# Mutations in a minibinder against a DUF2237 domain-containing protein

The target was a bacterial DUF2237 domain-containing protein.

Target sequence: MDPSKGADQGPKNVLGGPLALCGQNPITGFYRTGCCETGPLDRGSHTVCAQVTAAFLEFTRSRGNDLSTPLPWADFPGLKPGDRWCLCASRWLEAVAAGAAPPVDLQATHEAALRIVPLEALKRHALSRSPEASSDGTQPNQAS

Starting binder sequence: PPPFSEELIEEIKKAAKEIISKGLKSKTINFKGKPVTIILESDDENKARFFAVLGEDVIMLIYDKKTGEFRVFLQ

A model of the two together, with the target as the first chain:
Amino acid sequence: MDPSKGADQGPKNVLGGPLALCGQNPITGFYRTGCCETGPLDRGSHTVCAQVTAAFLEFTRSRGNDLSTPLPWADFPGLKPGDRWCLCASRWLEAVAAGAAPPVDLQATHEAALRIVPLEALKRHALSRSPEASSDGTQPNQAS
Amino acid sequence: PPPFSEELIEEIKKAAKEIISKGLKSKTINFKGKPVTIILESDDENKARFFAVLGEDVIMLIYDKKTGEFRVFLQ
């Protein structure tokens, strides 16, 4: 996806900032750029950057979304817990309703996700906030 | 269930190579009575990116010009 088509249409995250990299190992994103970019052909809205968990992978597989099984012909190695992936927004929301949603990286989650998922839901599942690696440390790493 | 069989993927790859060789931007093939449209989305000196559309389903393919191989990405 080339965002240069619009003068002020560079990809933005759900916080209004520049869309950050989601993951490269495995490489993710609808365009496989590592960023959760989207476009007219992205009918699934693969806009939510999540760090998948075992619970999510099992849940979403049970709902017909198997992200765990390798697909060699599709160059897809299968996701493991801890991997970063640009999830279909409705699949992430489905997992929220079931208590199985993985944590998300708000800076790497495309603003278009908001057409499907509430910002407050994303915030409740945010990964350790960007200053947490160097911040006050008042919250232990036991959140979702 | 995934609608893109291995047989269909091979037909898509053939169409993608034709797009490159003939300087086209897209090609629609008929696979067992169903139209499949292959769209060249980007093309640079190293790689070409395609989308193949079958009804509501879309996949992406990246053609590596150095190796001559495709990588196929489910959505």

Every structure and binding outcome here was computed, and none was measured experimentally.

## V58M

Binder V58, on strand 4, only grazed target L41. The predicted consequence of V58M for complex formation was a large gain, and this design became the current lead. M58 rested against target F30, while binder L74 lost contact with target A74. The longer, flexible methionine probably reached an aromatic surface that valine could not cover.

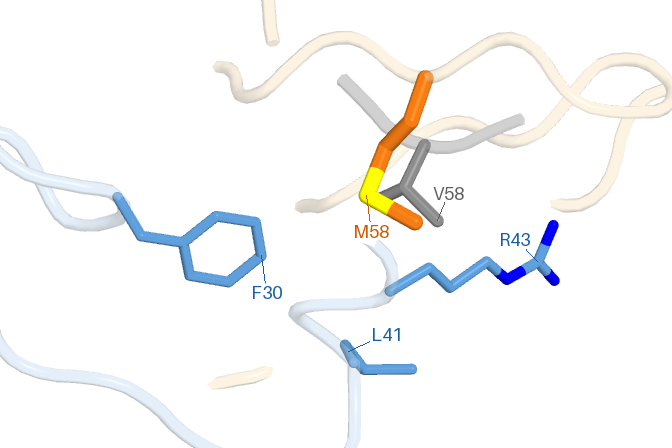
V58M near target F30, L41 and R43, with the old side chain gray, the new one orange and target residues blue. Only one of the repeated predictions is pictured each time, with dashes for its possible hydrogen bonds; only those that persist from model to model count as bonds in the text.

## R71Y+Q75R

Binder R71, on strand 5, formed a salt bridge with target D75, and the terminal Q75 lay against target F30 and hydrogen-bonded to its backbone. With R71Y+Q75R in place, predicted binding was much weaker, and the lead was kept. No reliable complex emerged. Tyrosine cannot form the salt bridge, and R75 may have been repelled by target R32, but the effects were not separable.

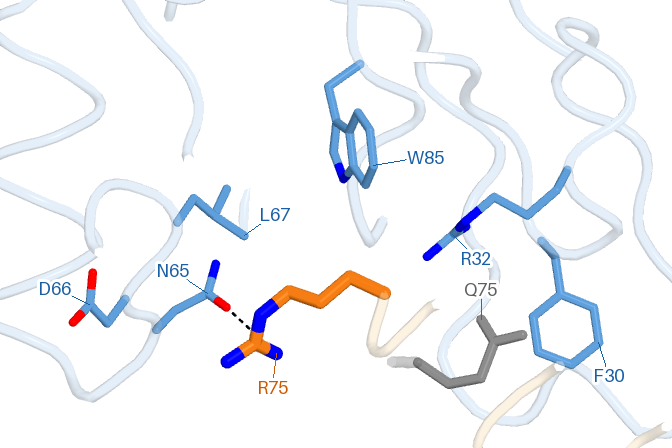
Q75R with target residues including F30, R32 and D66.

## M58R+M60L

On binder strand 4, M58 contacted target F30, and M60 contacted target Y31 and R32. M58R+M60L was a predicted loss for binding and was dropped. L60 kept the methionine's partners. R58 gave up F30, hydrogen-bonded to the backbone of target L41 and approached target R43. Lost nonpolar contact and repulsion between the arginines were the likelier causes.

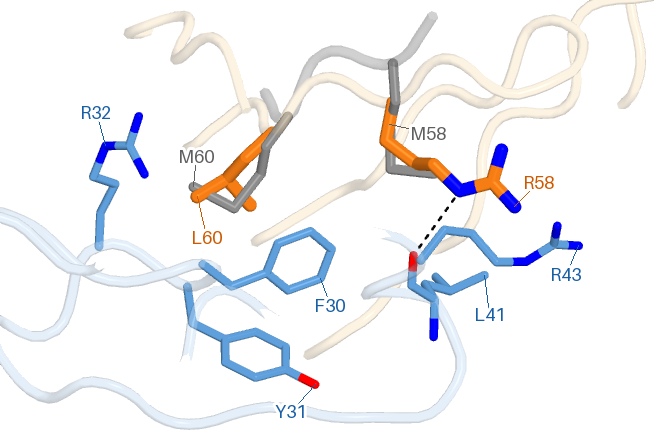
M58R+M60L with target F30, Y31, R32, L41 and R43.

## F73M+L74H

On binder strand 5, F73 lay against target R32, and the backbone of L74 hydrogen-bonded to the same arginine. The modelled effect of F73M+L74H on complex formation was a large loss, so neither mutation was retained. The binder could not be placed with confidence. Removing the ring beside R32 or introducing a polar histidine could have been responsible.

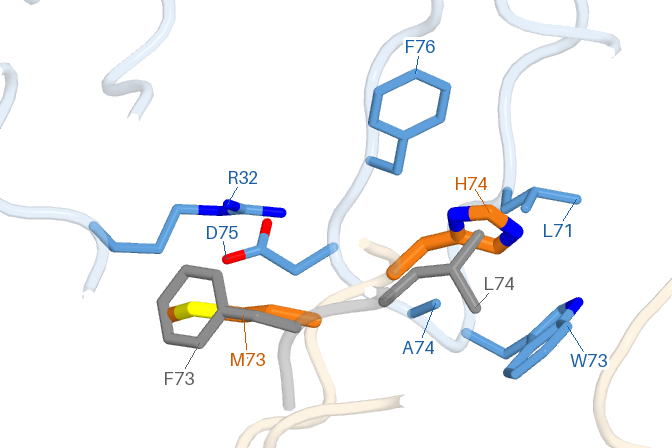
F73M+L74H with target R32, L71, W73, A74, D75 and F76.

## I39T

Binder I39, on strand 2, made marginal contact with target L41. With I39T, the binder was expected to bind less well, and the lead stood. T39 had no persistent partner, although binder R49 gained a hydrogen bond to the backbone of target Y31. A smaller, polar side chain probably suited the neighboring leucine poorly.

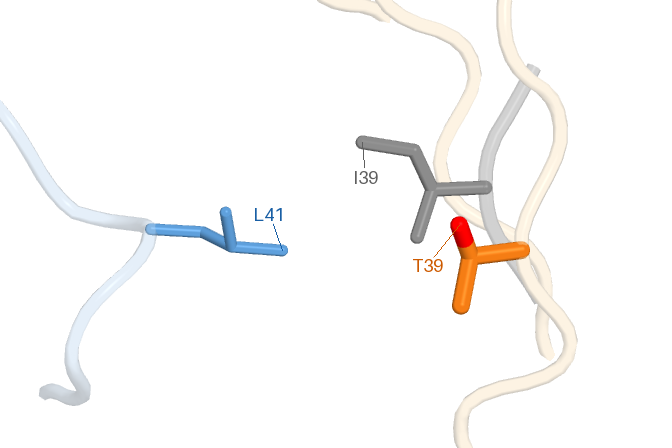
I39T beside target L41.

## M60K

Binder M60 sat against target Y31 and R32. M60K was a large predicted loss for binding and was discarded. The prediction gave no dependable arrangement of the two chains. Lysine would put a positive charge in a packed position next to R32, plausibly incurring both repulsion and a cost for shedding water.

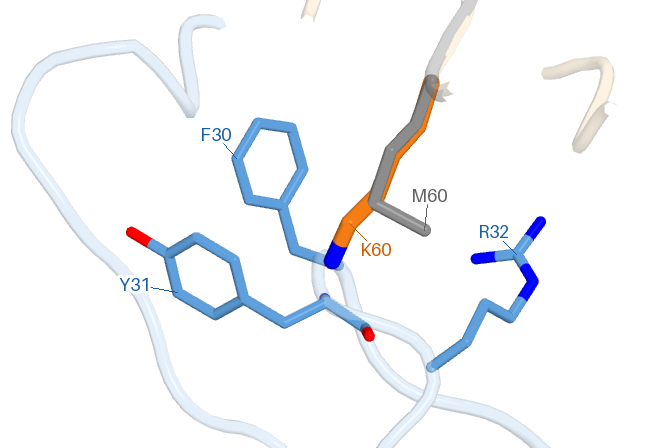
M60K, overlaid on the earlier design's pose, with target F30, Y31 and R32.

## I59V+R71Q

Binder I59, on strand 4, had no consistent target contact, whereas R71 paired with target D75. For complex formation, I59V+R71Q meant a predicted loss, leaving the lead unchanged. Neither new residue engaged the target steadily, though binder L74 reached target W73. The missing salt bridge was the simplest explanation, but V59 may have contributed.

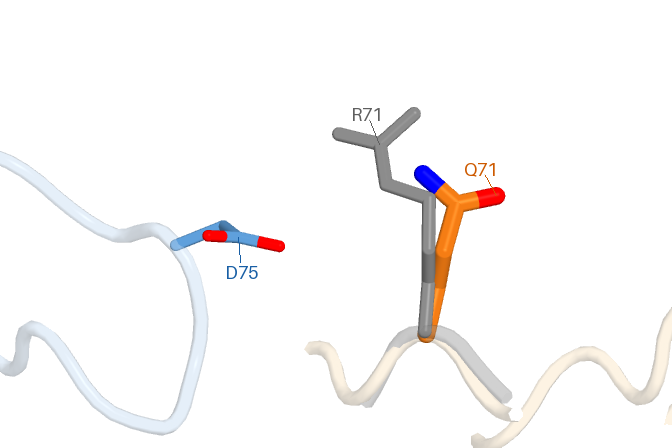
R71Q beside target D75.

## I39L

Binder I39 lay at the edge of contact with target L41. With I39L in place, modelled binding was weaker, and isoleucine was retained. L39 brushed L41 just as lightly, so the contacts did not explain the result. Isoleucine's branching near the backbone, which suits β-strands, may have mattered alongside its nonpolar character.

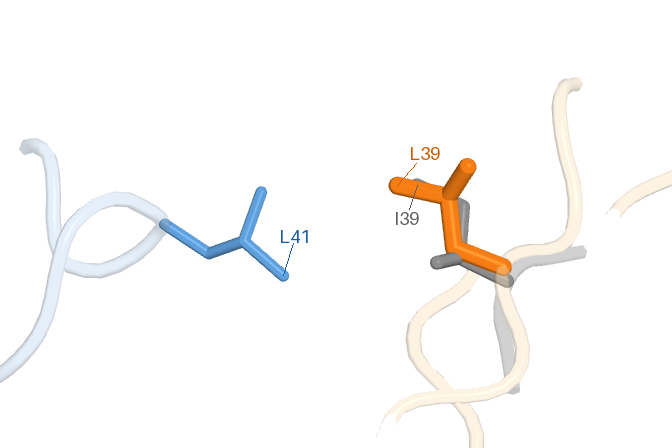
I39L beside target L41.

## M60L+L74P

Binder M60 contacted target Y31 and R32, and L74 made a backbone hydrogen bond to R32. M60L+L74P was a predicted gain for binding, and this design, which also carried V58M, became the current lead.

L60 kept the same partners, while P74 preserved the hydrogen bond and nestled against target L71 and F76. Binder V72 gained a backbone-to-backbone hydrogen bond with target D75. Binder E41 came against target Y31, and binder R49 traded packing against that residue for a bond to its backbone. Proline may have stiffened the strand end in a well-fitting shape, although neither mutation was tested alone.

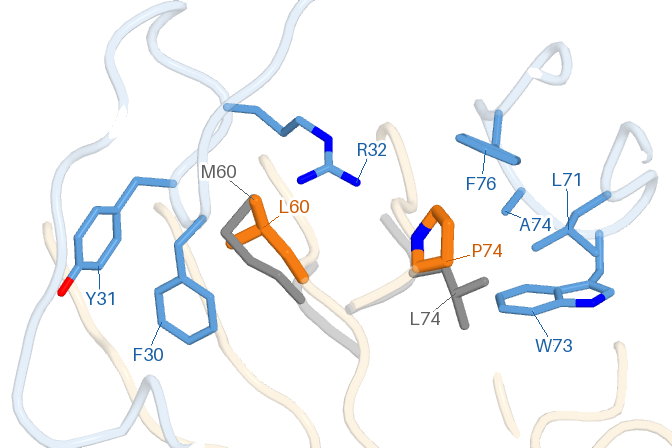
M60L+L74P with target residues including Y31, R32, L71 and F76.

## M58V+P74L

Binder M58 contacted target F30, while P74 met target L71 and F76 and hydrogen-bonded to R32. The computed consequence of M58V+P74L for complex formation was a large loss, and both reversions were rejected. V58 only skimmed F30 and target L41. L74 kept R32 and L71 but exchanged F76 for target W73 and A74. Binder I59 and V72 lost W73, and binder R49 lost its bond to target Y31. L60 evidently could not sustain the improved interface by itself.

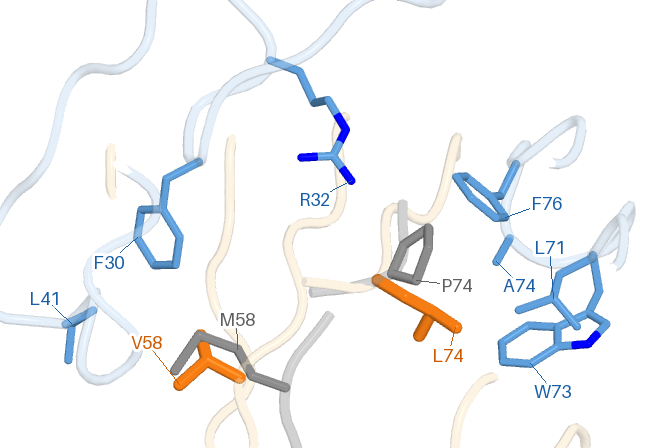
M58V+P74L with target residues including F30, L41, L71, W73 and F76.

## N46K

Binder N46 occupied a loop with no regular target contact. With N46K, the binder was predicted to bind about equally well, and the lead was kept. K46 also stayed clear of the target, so its charge presumably had little to act on.

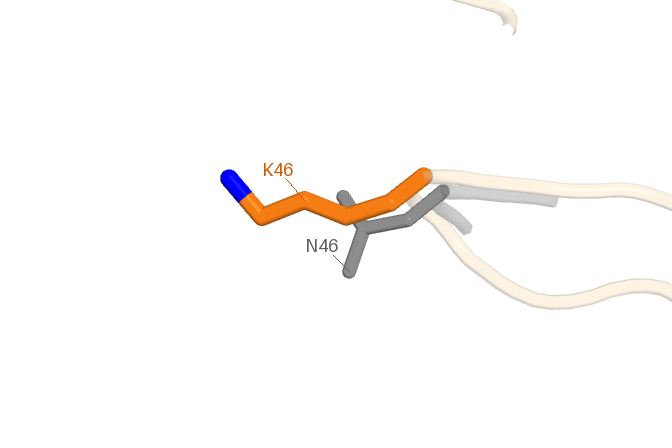
N46K, with no target residue near enough to be drawn.

## S21A

Binder S21, in helix 1, lay outside the interface. S21A was approximately binding-neutral in the prediction and was not adopted. A21 found no target partner either. Alanine generally favors helices, but any such benefit did not show here.

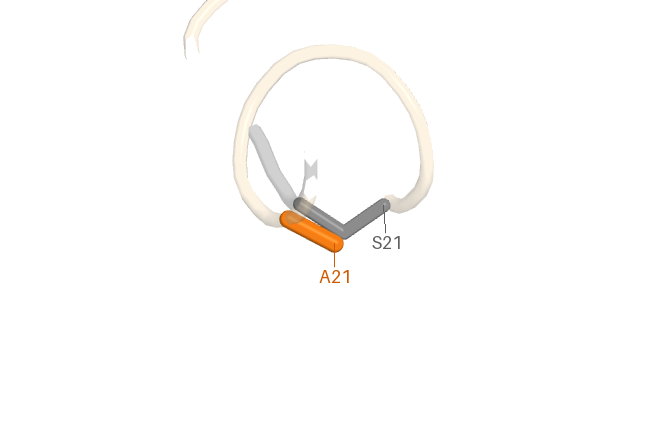
S21A, with no target residue within drawing range.

## F4A+F51L

Binder F4, in the N-terminal loop, grazed target W73, and F51, on strand 3, spanned target F30, Y31 and L41. The predicted effect of F4A+F51L on complex formation was a large loss, so the lead remained. A4 contacted W73, and L51 held F30 and L41 but lost Y31. Binder M58 additionally reached target L41 and R43. Leucine probably filled the aromatic patch less well, though removing F4 could also have disturbed the binder's fold.

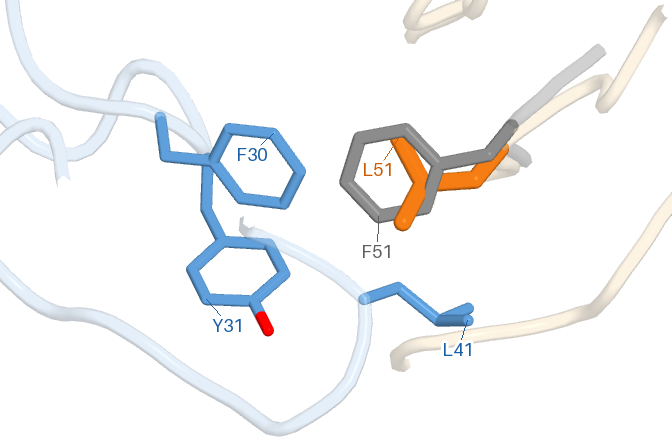
F51L with target F30, Y31 and L41.

## E41D+S42K

On binder strand 2, E41 rested against target Y31, and S42 had no stable partner. With E41D+S42K in place, expected binding was about the same, and neither mutation was carried forward. The shorter D41 only brushed target Y31 and L41, and K42 remained unengaged. Binder R49 switched from bonding to Y31's backbone to packing against that residue. These contacts appeared to be adjustable at little cost.

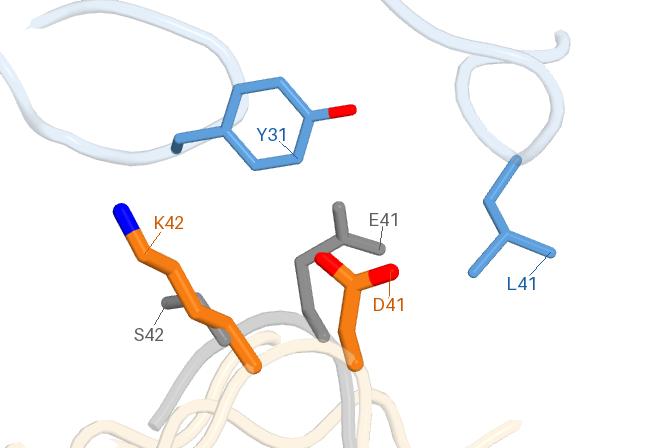
E41D+S42K near target Y31 and L41.

## F73N

Binder F73 lay against target R32 and D75. F73N was a large predicted loss for binding and was set aside. No trustworthy bound structure was obtained. An aromatic ring offers a broad face to arginine's flat, charged group, which the small, polar asparagine probably could not replace.

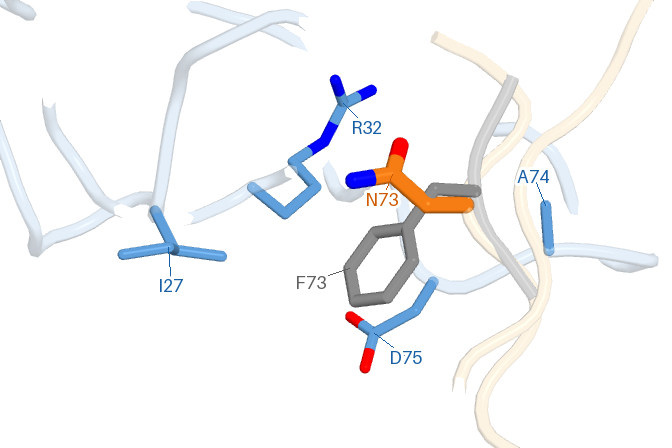
F73N, overlaid on the earlier design's pose, with target I27, R32, A74 and D75.

## P74S

Binder P74 touched target L71 and F76 and hydrogen-bonded to R32 through its backbone. For complex formation, P74S brought a modelled loss, and proline stayed. S74 kept the hydrogen bond but contacted target W73 instead of L71 and F76. This single mutation suggested that proline's nonpolar ring, its rigidity or both added value beyond the backbone bond.

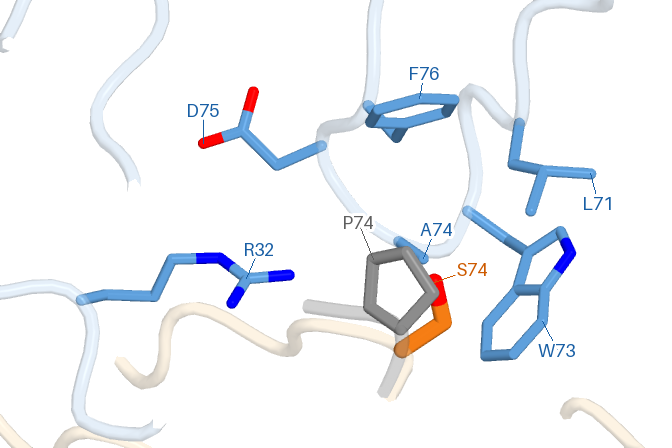
P74S with target residues including R32, L71, W73 and F76.

## R71W

Binder R71 was ion-paired with target D75. With R71W, the binder was predicted to bind less well, and the lead was unchanged. W71 lay against D75 without offering a countercharge, and contact with target W73 was gained by binder P2 but lost by binder V72. Together with the tyrosine and glutamine designs, this suggested that the aspartate was best met by a positive charge.

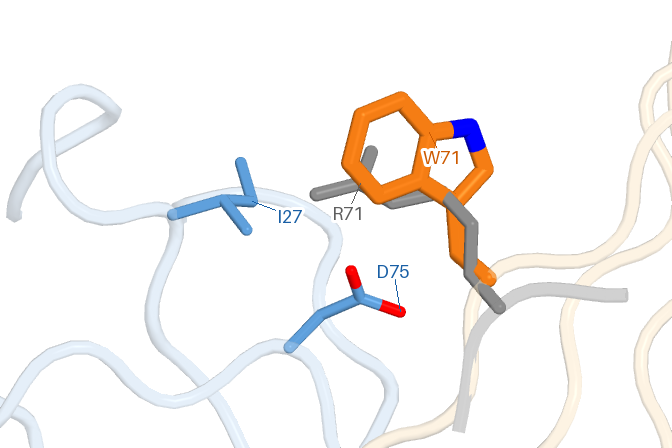
R71W with target I27 and D75.

## Q75D

Binder Q75 contacted target F30 and hydrogen-bonded to its backbone and to target R32. Q75D was predicted to be roughly binding-neutral and was not taken up. D75 lost these interactions and sat near the like-charged target D42. The contacts did not explain this tolerance, though a mobile terminal residue may contribute little.

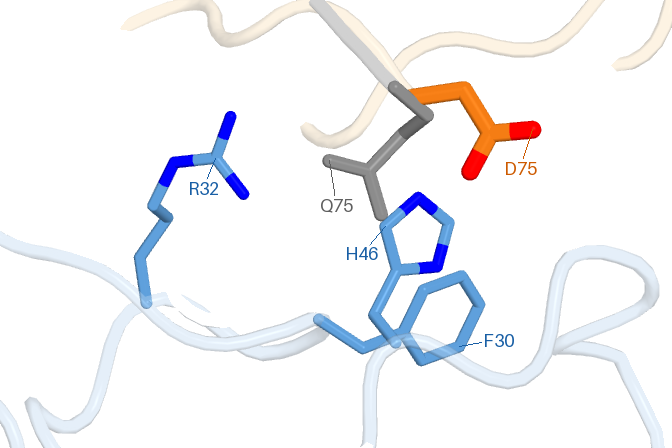
Q75D with target F30, R32 and H46.

## F51E+Q75W

Binder F51 covered target F30, Y31 and L41, while Q75 engaged target F30 and R32. The predicted consequence of F51E+Q75W for complex formation was a large loss, and the lead was retained. The binder's position became uncertain. A carboxylate against the nonpolar patch was a likely cause, but the bulky terminal tryptophan may also have interfered.

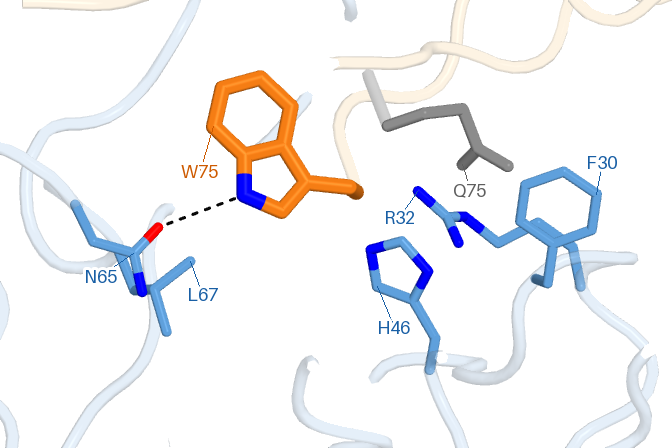
Q75W with target F30, R32, H46, N65 and L67.

## The final design and the target's preferences

The best design carried V58M+M60L+L74P. It had a confidently modelled interface and was predicted to bind far better than the starting binder.

Final binder sequence: PPPFSEELIEEIKKAAKEIISKGLKSKTINFKGKPVTIILESDDENKARFFAVLGEDMILLIYDKKTGEFRVFPQ

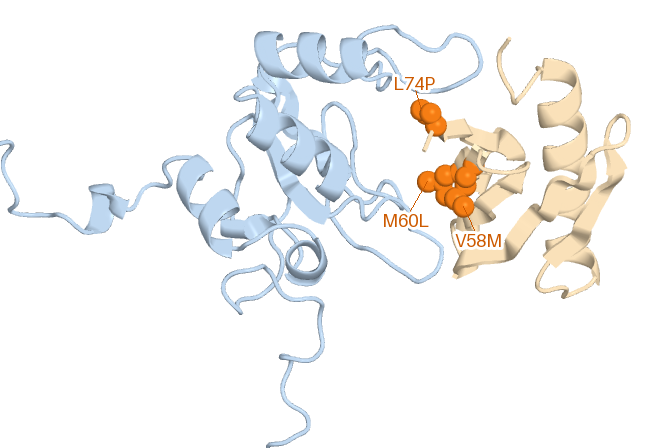
The final complex, with the target pale blue, the binder pale orange and side chains that differ from the start as orange spheres.

The predictions favored nonpolar coverage of target F30, Y31 and L41, using methionine at binder position 58, isoleucine at 39 and, on evidence from paired mutations, phenylalanine at 51. Around target R32, they favored leucine or methionine at binder position 60 and phenylalanine at 73. Along the target loop from L71 to F76, they favored proline at binder position 74 and arginine at 71, opposite target D75. Binder I9, I59 and V72 completed the interface at target W73.

The predictions argued against positive charges at binder positions 58 and 60, near target R43 and R32, against small polar residues at 39, 73 and 74, and against giving up the salt bridge at 71. The mutations tried at binder positions 21, 41, 42 and 46 made little predicted difference. Position 75 tolerated aspartate, whereas arginine and tryptophan there appeared only in double mutants with much weaker predicted binding.